Student: The target is a bacterial DUF2283 domain-containing protein: MIELEQQELRLSTGNIARYEYDRNGDMLEIFFRDAETTCAVELTESIVLRFDWETNEPLSLSFLSFSNLQKPAEYGEPFFELFAGEWPEEVQEKIWAMLRKQPLNEFLKLNSYVPAHTYRAIPMTSIKHTPELLRAA

The starting design is an 89-residue minibinder: MERLIFIGVTPKEAIRRLKEILEKNPEYYERVLRFAAMFLNPPERRAAYLLYRQVKDSRDPEEGQRAVLDFIDELLEEEERSEVNIFRR

Predicted starting complex, target first:
Amino acid sequence: MIELEQQELRLSTGNIARYEYDRNGDMLEIFFRDAETTCAVELTESIVLRFDWETNEPLSLSFLSFSNLQKPAEYGEPFFELFAGEWPEEVQEKIWAMLRKQPLNEFLKLNSYVPAHTYRAIPMTSIKHTPELLRAA
Amino acid sequence: MERLIFIGVTPKEAIRRLKEILEKNPEYYERVLRFAAMFLNPPERRAAYLLYRQVKDSRDPEEGQRAVLDFIDELLEEEERSEVNIFRR
């Protein structure tokens, strides 16, 4: 039997987002607003951002195989490489701007990693652990 | 395969483009199905994810392609026939 878990999430701004978790499918979506048209981009293999091209506003954030994304690293929180280089040039600035502010920064952290003997920072993201997201796991 | 991105499309237009991509590229059936689900309302999105779990381990790309194309065709036919909005807003 398919079960869909739904609830409203109150953001730090007081705005309301909608949480939908399909436990059988292990797919989580955080829904911010409707739009007639959308842009969709894979931030990582398992995290999809939908946004409105004209307003630069996030529409939803989707996590595939959500329980696997919450597994702790050996020590500390897990983080995942952003595929920024694969985003079209005209999209990159929009995505970076959205990731740095609400509502996305309520759910995702931006990090960077500099491999040994290199000078290139690799952009990374991690999932913020909130009571609502922890309950979905 | 490169990351899929769609700019300023309706969900229905996105589904049609994904169908065309899959028709030409059997090996993309998992990716197309996963991405298509993001344009569907919850009942249909859940159906897509369940199908994804069924086909993700397929060793025959053309078998996966057929299953996903059949699913997409059913979605498009249902929308046309019933006028119920199956695509997300």
């Amino acid at each position: 039997m398919i079960e869909l878990e739904q609830q409203e999430l109150r953001l730090s701004t007081g705005n309301i987002a909608r949480y939908e978790y399909d436990r059988n499918g292990d797919m989580l979506e955080i829904f911010f607003r409707d739009a007639e048209t959308t842009c969709a981009v894979e931030l990582t293999e398992s995290i999809v951002l939908r946004f409105d091209w004209e307003t630069n506003e996030p529409l939803s954030l989707s996590f595939l195989s959500f329980s696997n994304l919450q597994k702790p690293a050996e020590y500390g929180e897990p983080f995942f490489e952003l595929f920024a280089g694969e985003w079209p040039e005209e999209v990159q600035e929009k995505i970076w701007a959205m990731l740095r502010k609400q509502p996305l920064n309520e759910f995702l952290k931006l990090n960077s990693y500099v491999p040994a003997h290199t000078y290139r920072a690799i952009p990374m993201t991690s999932i913020k652990h909130t009571p609502e997201l922890l309950r979905a796991a | 395969m490169e990351r899929l991105i769609f700019i300023g499309v309706t969900p229905k237009e996105a589904i049609r483009r994904l169908k065309e991509i899959l028709e030409k590229n059997p090996e993309y059936y998992e990716r197309v199905l996963r991405f298509a689900a993001m344009f569907l309302n919850p009942p249909e999105r859940r159906a897509a994810y369940l199908l994804y779990r069924q086909v993700k381990d397929s060793r025959d790309p053309e078998e996966g392609q057929r299953a996903v194309l059949d699913f997409i065709d059913e979605l498009l036919e249902e929308e046309e026939r019933s006028e119920v909005n199956i695509f997300r807003r």

How does it sit?

Tutor: Its strand around F6 pairs with the target's backbone at T38 and A40. Its second helix rests on target V48, S62 and L64, and its third reaches target I2, G25 and M27. Several binder arginines meet acidic side chains. All structures and binding changes here are computed, not measured. We compare each variant with the incumbent, the best design so far.

Student: Is the R34L variant predicted to bind the target more strongly?

Tutor: No, it appears comparable. This second-helix position trades packing on target L64 for packing on M27, apparently an even exchange. Arginine stays.

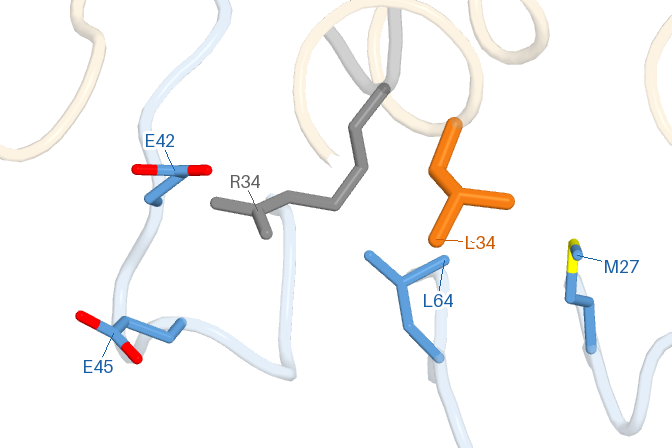
R34L near target M27, E42, E45 and L64, with the old side chain gray, the new one orange and target residues blue. Throughout, dashed lines are the polar contacts of just the one model drawn; the text goes by what most predictions agree on, which may be fewer bonds.

Student: True or false: I7V strengthens predicted binding.

Tutor: False; it is essentially unchanged. Valine is shorter but still reaches target C39 and W53 from the binder's strand. We keep isoleucine.

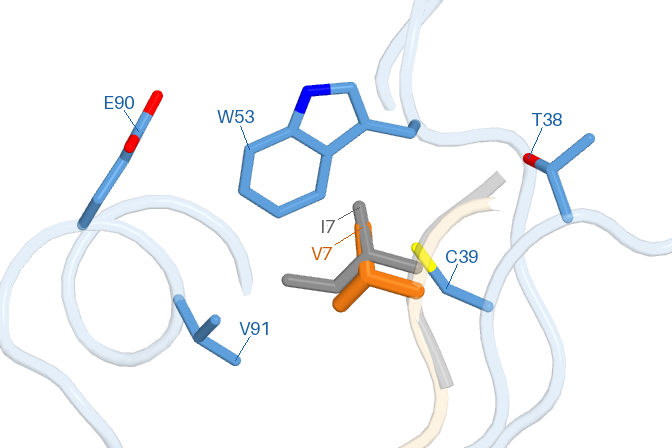
I7V beside target C39 and W53.

Student: Is R31Y a stronger binder than the incumbent?

Tutor: No, equivalent in the model. On the second helix, a salt bridge to target E42 becomes a hydrogen bond, which seems to serve as well. R31 remains.

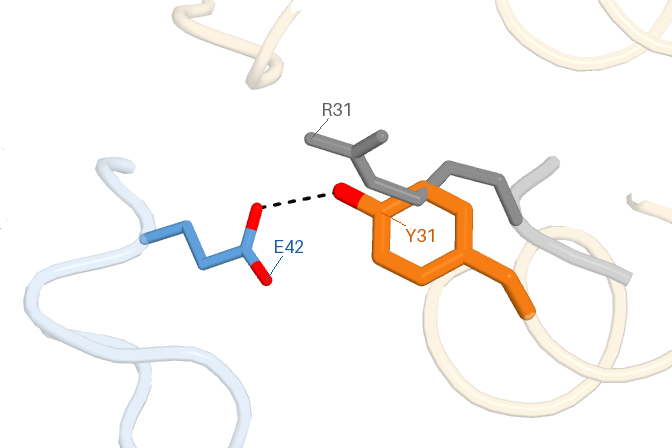
R31Y with target E42.

Student: Does R89M strengthen or weaken the complex?

Tutor: Neither, by prediction. The binder's last residue gives up its salt bridge to target D34 and packs on E36 instead, perhaps compensating. The incumbent stands.

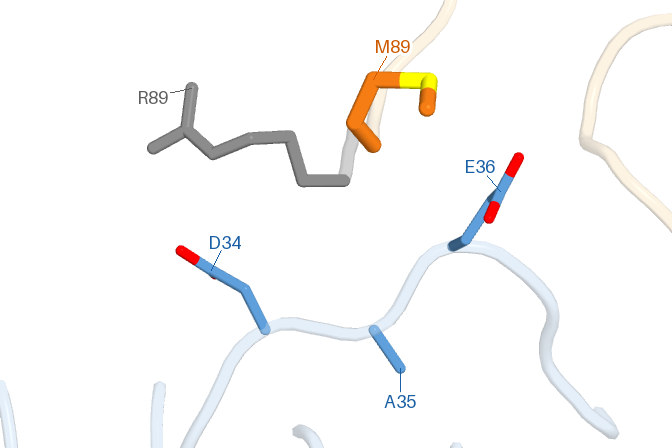
R89M near target D34, A35 and E36.

Student: For I7E, which way does binding move?

Tutor: Downward: predicted binding deteriorates, and the model cannot place the binder reliably. Target C39 and W53 accommodate isoleucine or valine, so a charge probably suits that greasy patch poorly. We discard it.

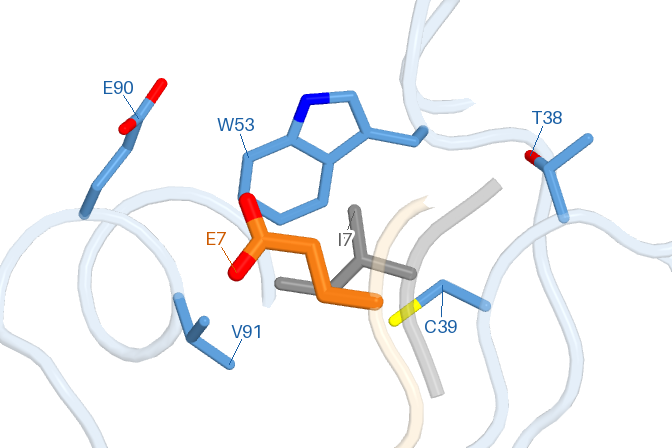
I7E with target C39, W53 and E90.

Student: Is R3P predicted to bind more strongly?

Tutor: Yes, it appears to, and it becomes the incumbent. This loop position loses its salt bridge to target E86 and its contact with E42, but keeps packing on F83 and E86 and adds W87. Proline may suit these aromatic neighbours while stiffening the loop.

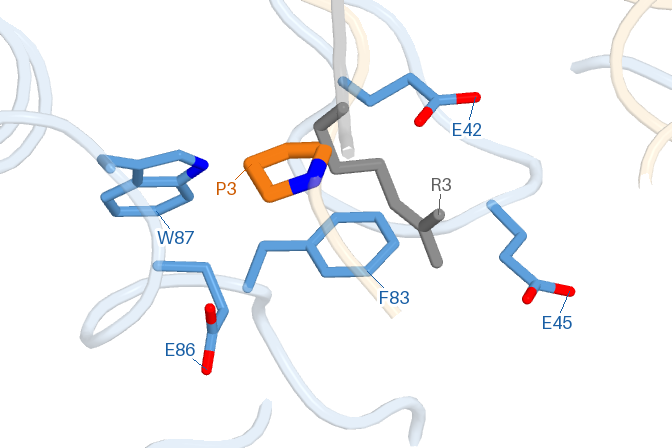
R3P near target F83, E86 and W87.

Student: True or false: E2R with M38G strengthens binding.

Tutor: True, predicted binding improves, and both carry forward. Loop position 2 only grazes the target, before and after. Second-helix position 38 loses its packing on target V48 and S62, while binder F35 gains a backbone hydrogen bond to target R50. Removing bulk may let the helix settle differently, but neither mutation can be credited alone.

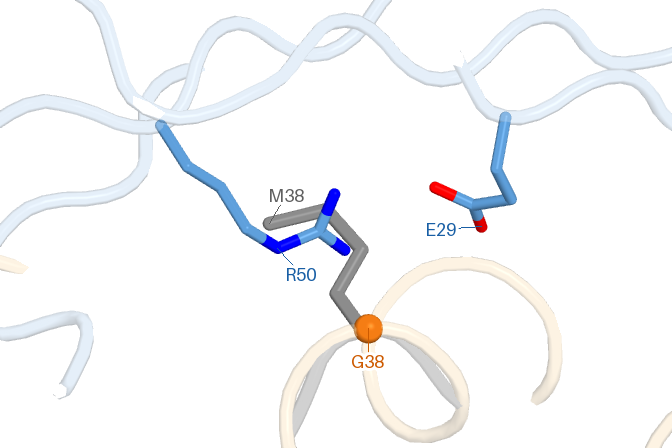
M38G near target E29 and R50, with the old binder laid onto the new pose.

Student: Is the L4K, I7L variant stronger than the incumbent?

Tutor: No, it is predicted to be far weaker, so we drop it. Loop residue L4 packed on and hydrogen-bonded to target E42; lysine holds no lasting contact. Leucine at 7 keeps target C39 but loses W53 and V91. Binder F6 also loses its backbone bond to target A40, suggesting that together they loosen the strand pairing.

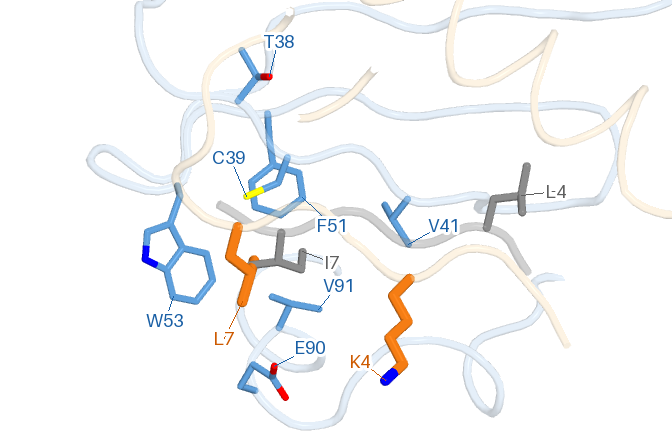
I7L and L4K with target C39, V41, W53 and V91.

Student: Does R89W strengthen or weaken the complex?

Tutor: It weakens the modelled complex. The tail's salt bridge to target D34 disappears, and tryptophan merely brushes D34 through E36. Methionine lost that bridge harmlessly but found packing, so the trouble may be that nothing replaces it here. Arginine stays.

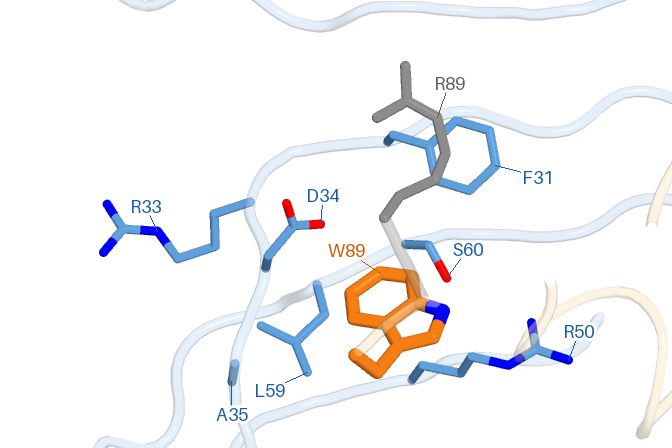
R89W near target D34 and A35, with the old binder laid onto the new pose.

Student: For F6D, what is the direction of any change?

Tutor: Sharply downward in the prediction, so F6 stays. The backbone bond to target A40 survives, and the contacts offer no clear explanation. Aspartate generally favors strands less than phenylalanine does, which might matter.

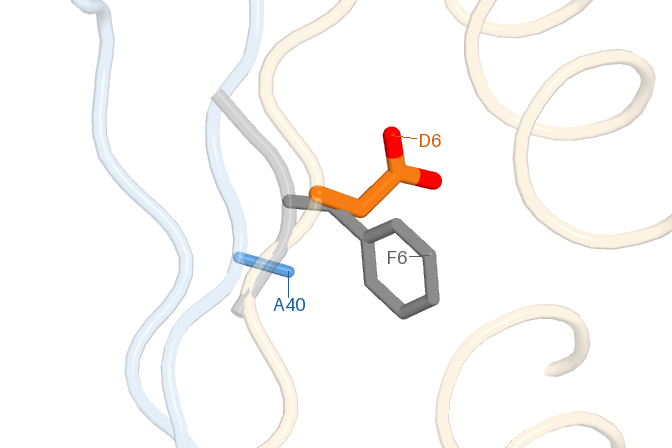
F6D beside target A40.

Student: Is L4H predicted to bind more strongly?

Tutor: No, it appears to bind much more weakly and is rejected. Histidine keeps the backbone hydrogen bonds to target E42 but loses leucine's packing there. Leucine's shape and nonpolar character probably matter beyond those bonds.

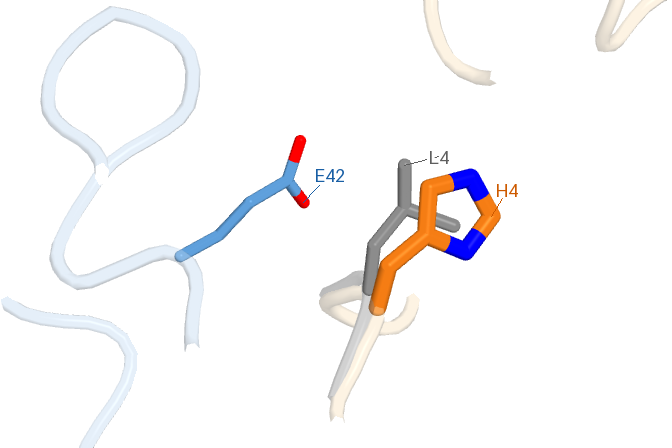
L4H with target E42.

Student: True or false: combining I7V, F35E and L50E strengthens binding.

Tutor: False; predicted binding gets far weaker, with no trustworthy placement, and we keep none of them. I7V alone was tolerated earlier, and third-helix L50 only skimmed target I2. Second-helix F35 lay against target A40, E42 and V48, so a negative charge there is the likeliest culprit, though unproven.

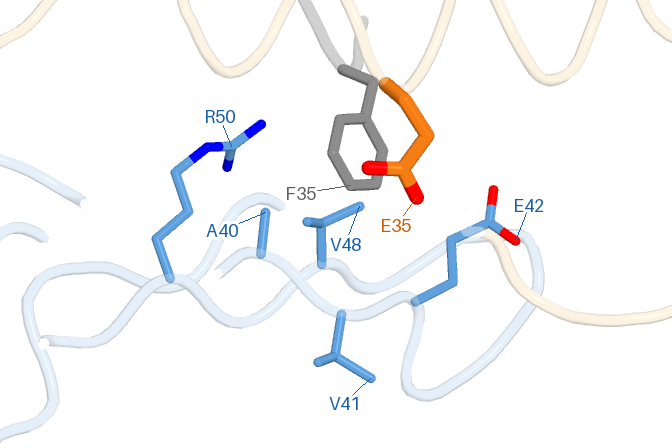
F35E with target A40, E42, V48 and R50.

Student: Is I5R a stronger binder than the incumbent?

Tutor: No, far weaker by prediction. This strand position still touches target V41 but swaps W87 for P88. Those neighbours are nonpolar and probably accommodate a charge badly. I5 stays.

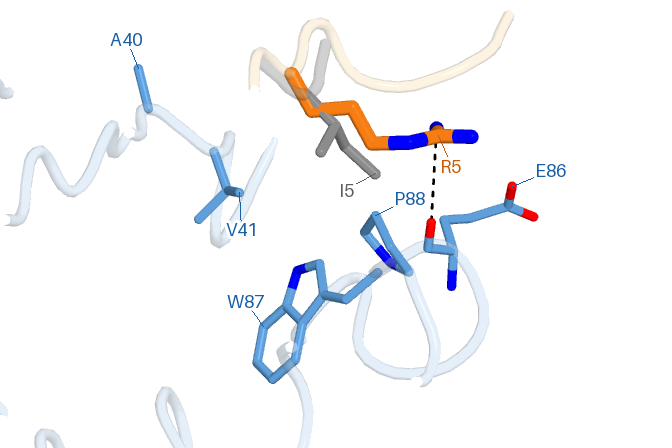
I5R among target V41, W87 and P88.

Student: Does E30Q strengthen or weaken the complex?

Tutor: It is predicted to strengthen it, giving a new incumbent. The second-helix glutamate had no persistent target contact, and glutamine only grazes target L64, so contacts explain little. Removing a negative charge near an acidic target may help.

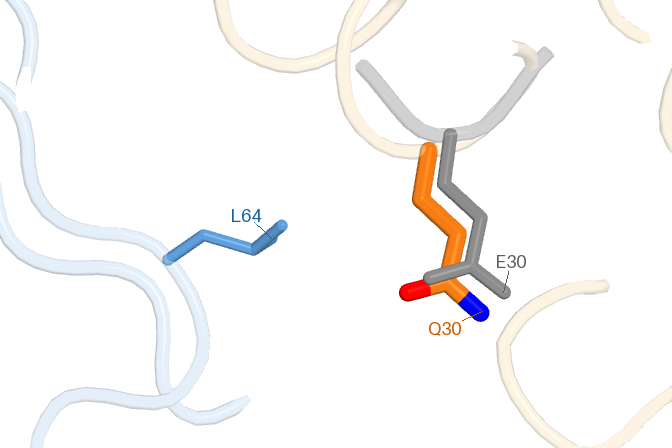
E30Q near target L64.

Student: For R89S, which way does binding go?

Tutor: Downward: modelled binding deteriorates, so R89 remains. In this incumbent, arginine only brushes target D34 through E36, as does serine. Elsewhere, binder P11 and F39 lose packing on target E36 and T37, but why is unclear.

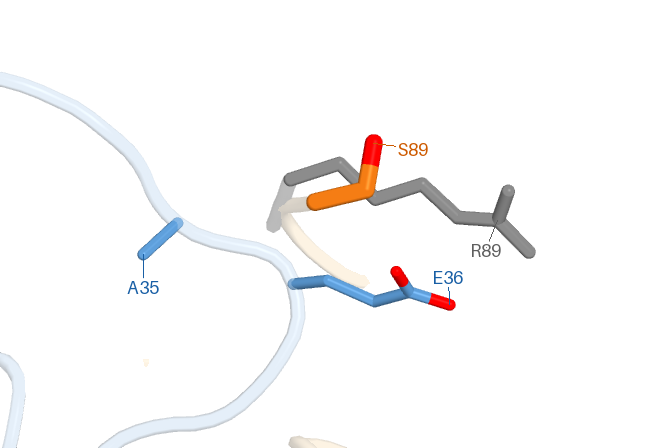
R89S near target A35 and E36.

Student: Is the P3R, L4W variant predicted to bind more strongly?

Tutor: No, it appears far weaker and is set aside. Arginine keeps target F83 but exchanges E86 for E42 and T44, while tryptophan retains leucine's contacts with E42. Undoing the helpful proline plausibly costs something, and tryptophan may be too bulky, but their shares cannot be separated.

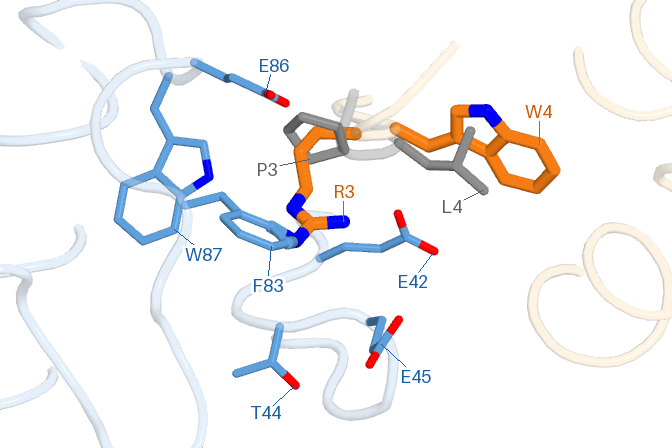
P3R and L4W with target E42, T44, F83 and E86.

Student: True or false: R34L, F39Q and Y52R together strengthen binding.

Tutor: True, computed binding improves, and all three carry forward. Position 34 gives up polar bonds to target E42, E45 and S46, keeps M27, V48 and L64, and adds S62, F63 and a backbone bond to R50. Second-helix position 39 still packs on target T37. On the third helix, arginine at 52 preserves tyrosine's packing and adds hydrogen bonds to target S65 and the G25 backbone. R34L alone was neutral in the starting design, so the gain may depend on its partners or on earlier mutations.

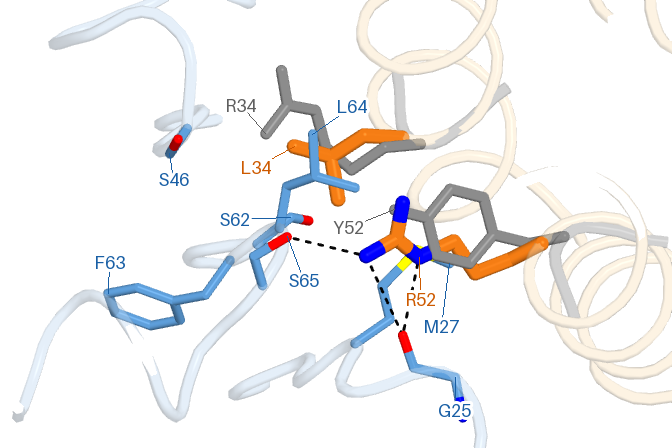
R34L and Y52R with target G25, M27, S62, F63, L64 and S65.

Student: Is R53K a stronger binder than the incumbent?

Tutor: No, the prediction is equivalent. Lysine on the third helix keeps target N24 but loses I2 and the salt bridge to D22, suggesting that those contacts add little. R53 stays.

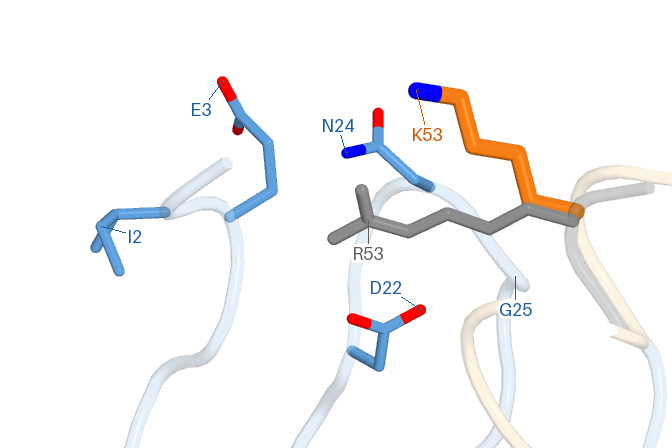
R53K near target I2, D22 and N24.

Student: Which design is best overall?

Tutor: The one carrying E2R, R3P, E30Q, R34L, M38G, F39Q and Y52R. It is predicted to bind far better than the start, with a confidently modelled interface.

Its sequence is: MRPLIFIGVTPKEAIRRLKEILEKNPEYYQRVLLFAAGQLNPPERRAAYLLRRQVKDSRDPEEGQRAVLDFIDELLEEEERSEVNIFRR

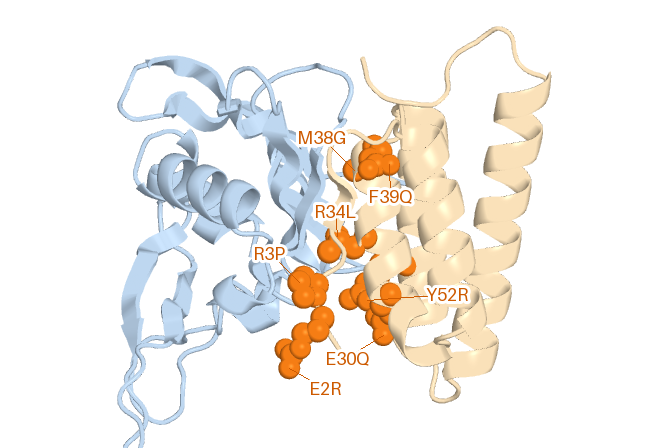
The final complex, with the target pale blue, the binder pale orange and side chains that differ from the start as orange spheres.

Student: So what does this target want from a binder?

Tutor: The predictions favor backbone pairing along target T38, A40 and E42, supported by nonpolar binder side chains: proline at 3, leucine at 4, isoleucine at 5, phenylalanine at 6, and isoleucine or valine at 7. These face or flank the target's hydrophobic C39, V41, W53, F83 and W87.

On the helices, the favored design sets L34 and F35 against target V48 and its neighbours, with glycine at 38, neutral glutamine at 30, and R52 hydrogen-bonding to target G25 and S65. Several of those arrived in combination, so their individual worth is uncertain. Binder positions 31 and 53 tolerate substitutes that retain some contact, while 89 does better with arginine than with tryptophan or serine.

Above all, the predictions argue against charges at binder positions 5 through 7, against replacing L4, and probably against an acid at 35.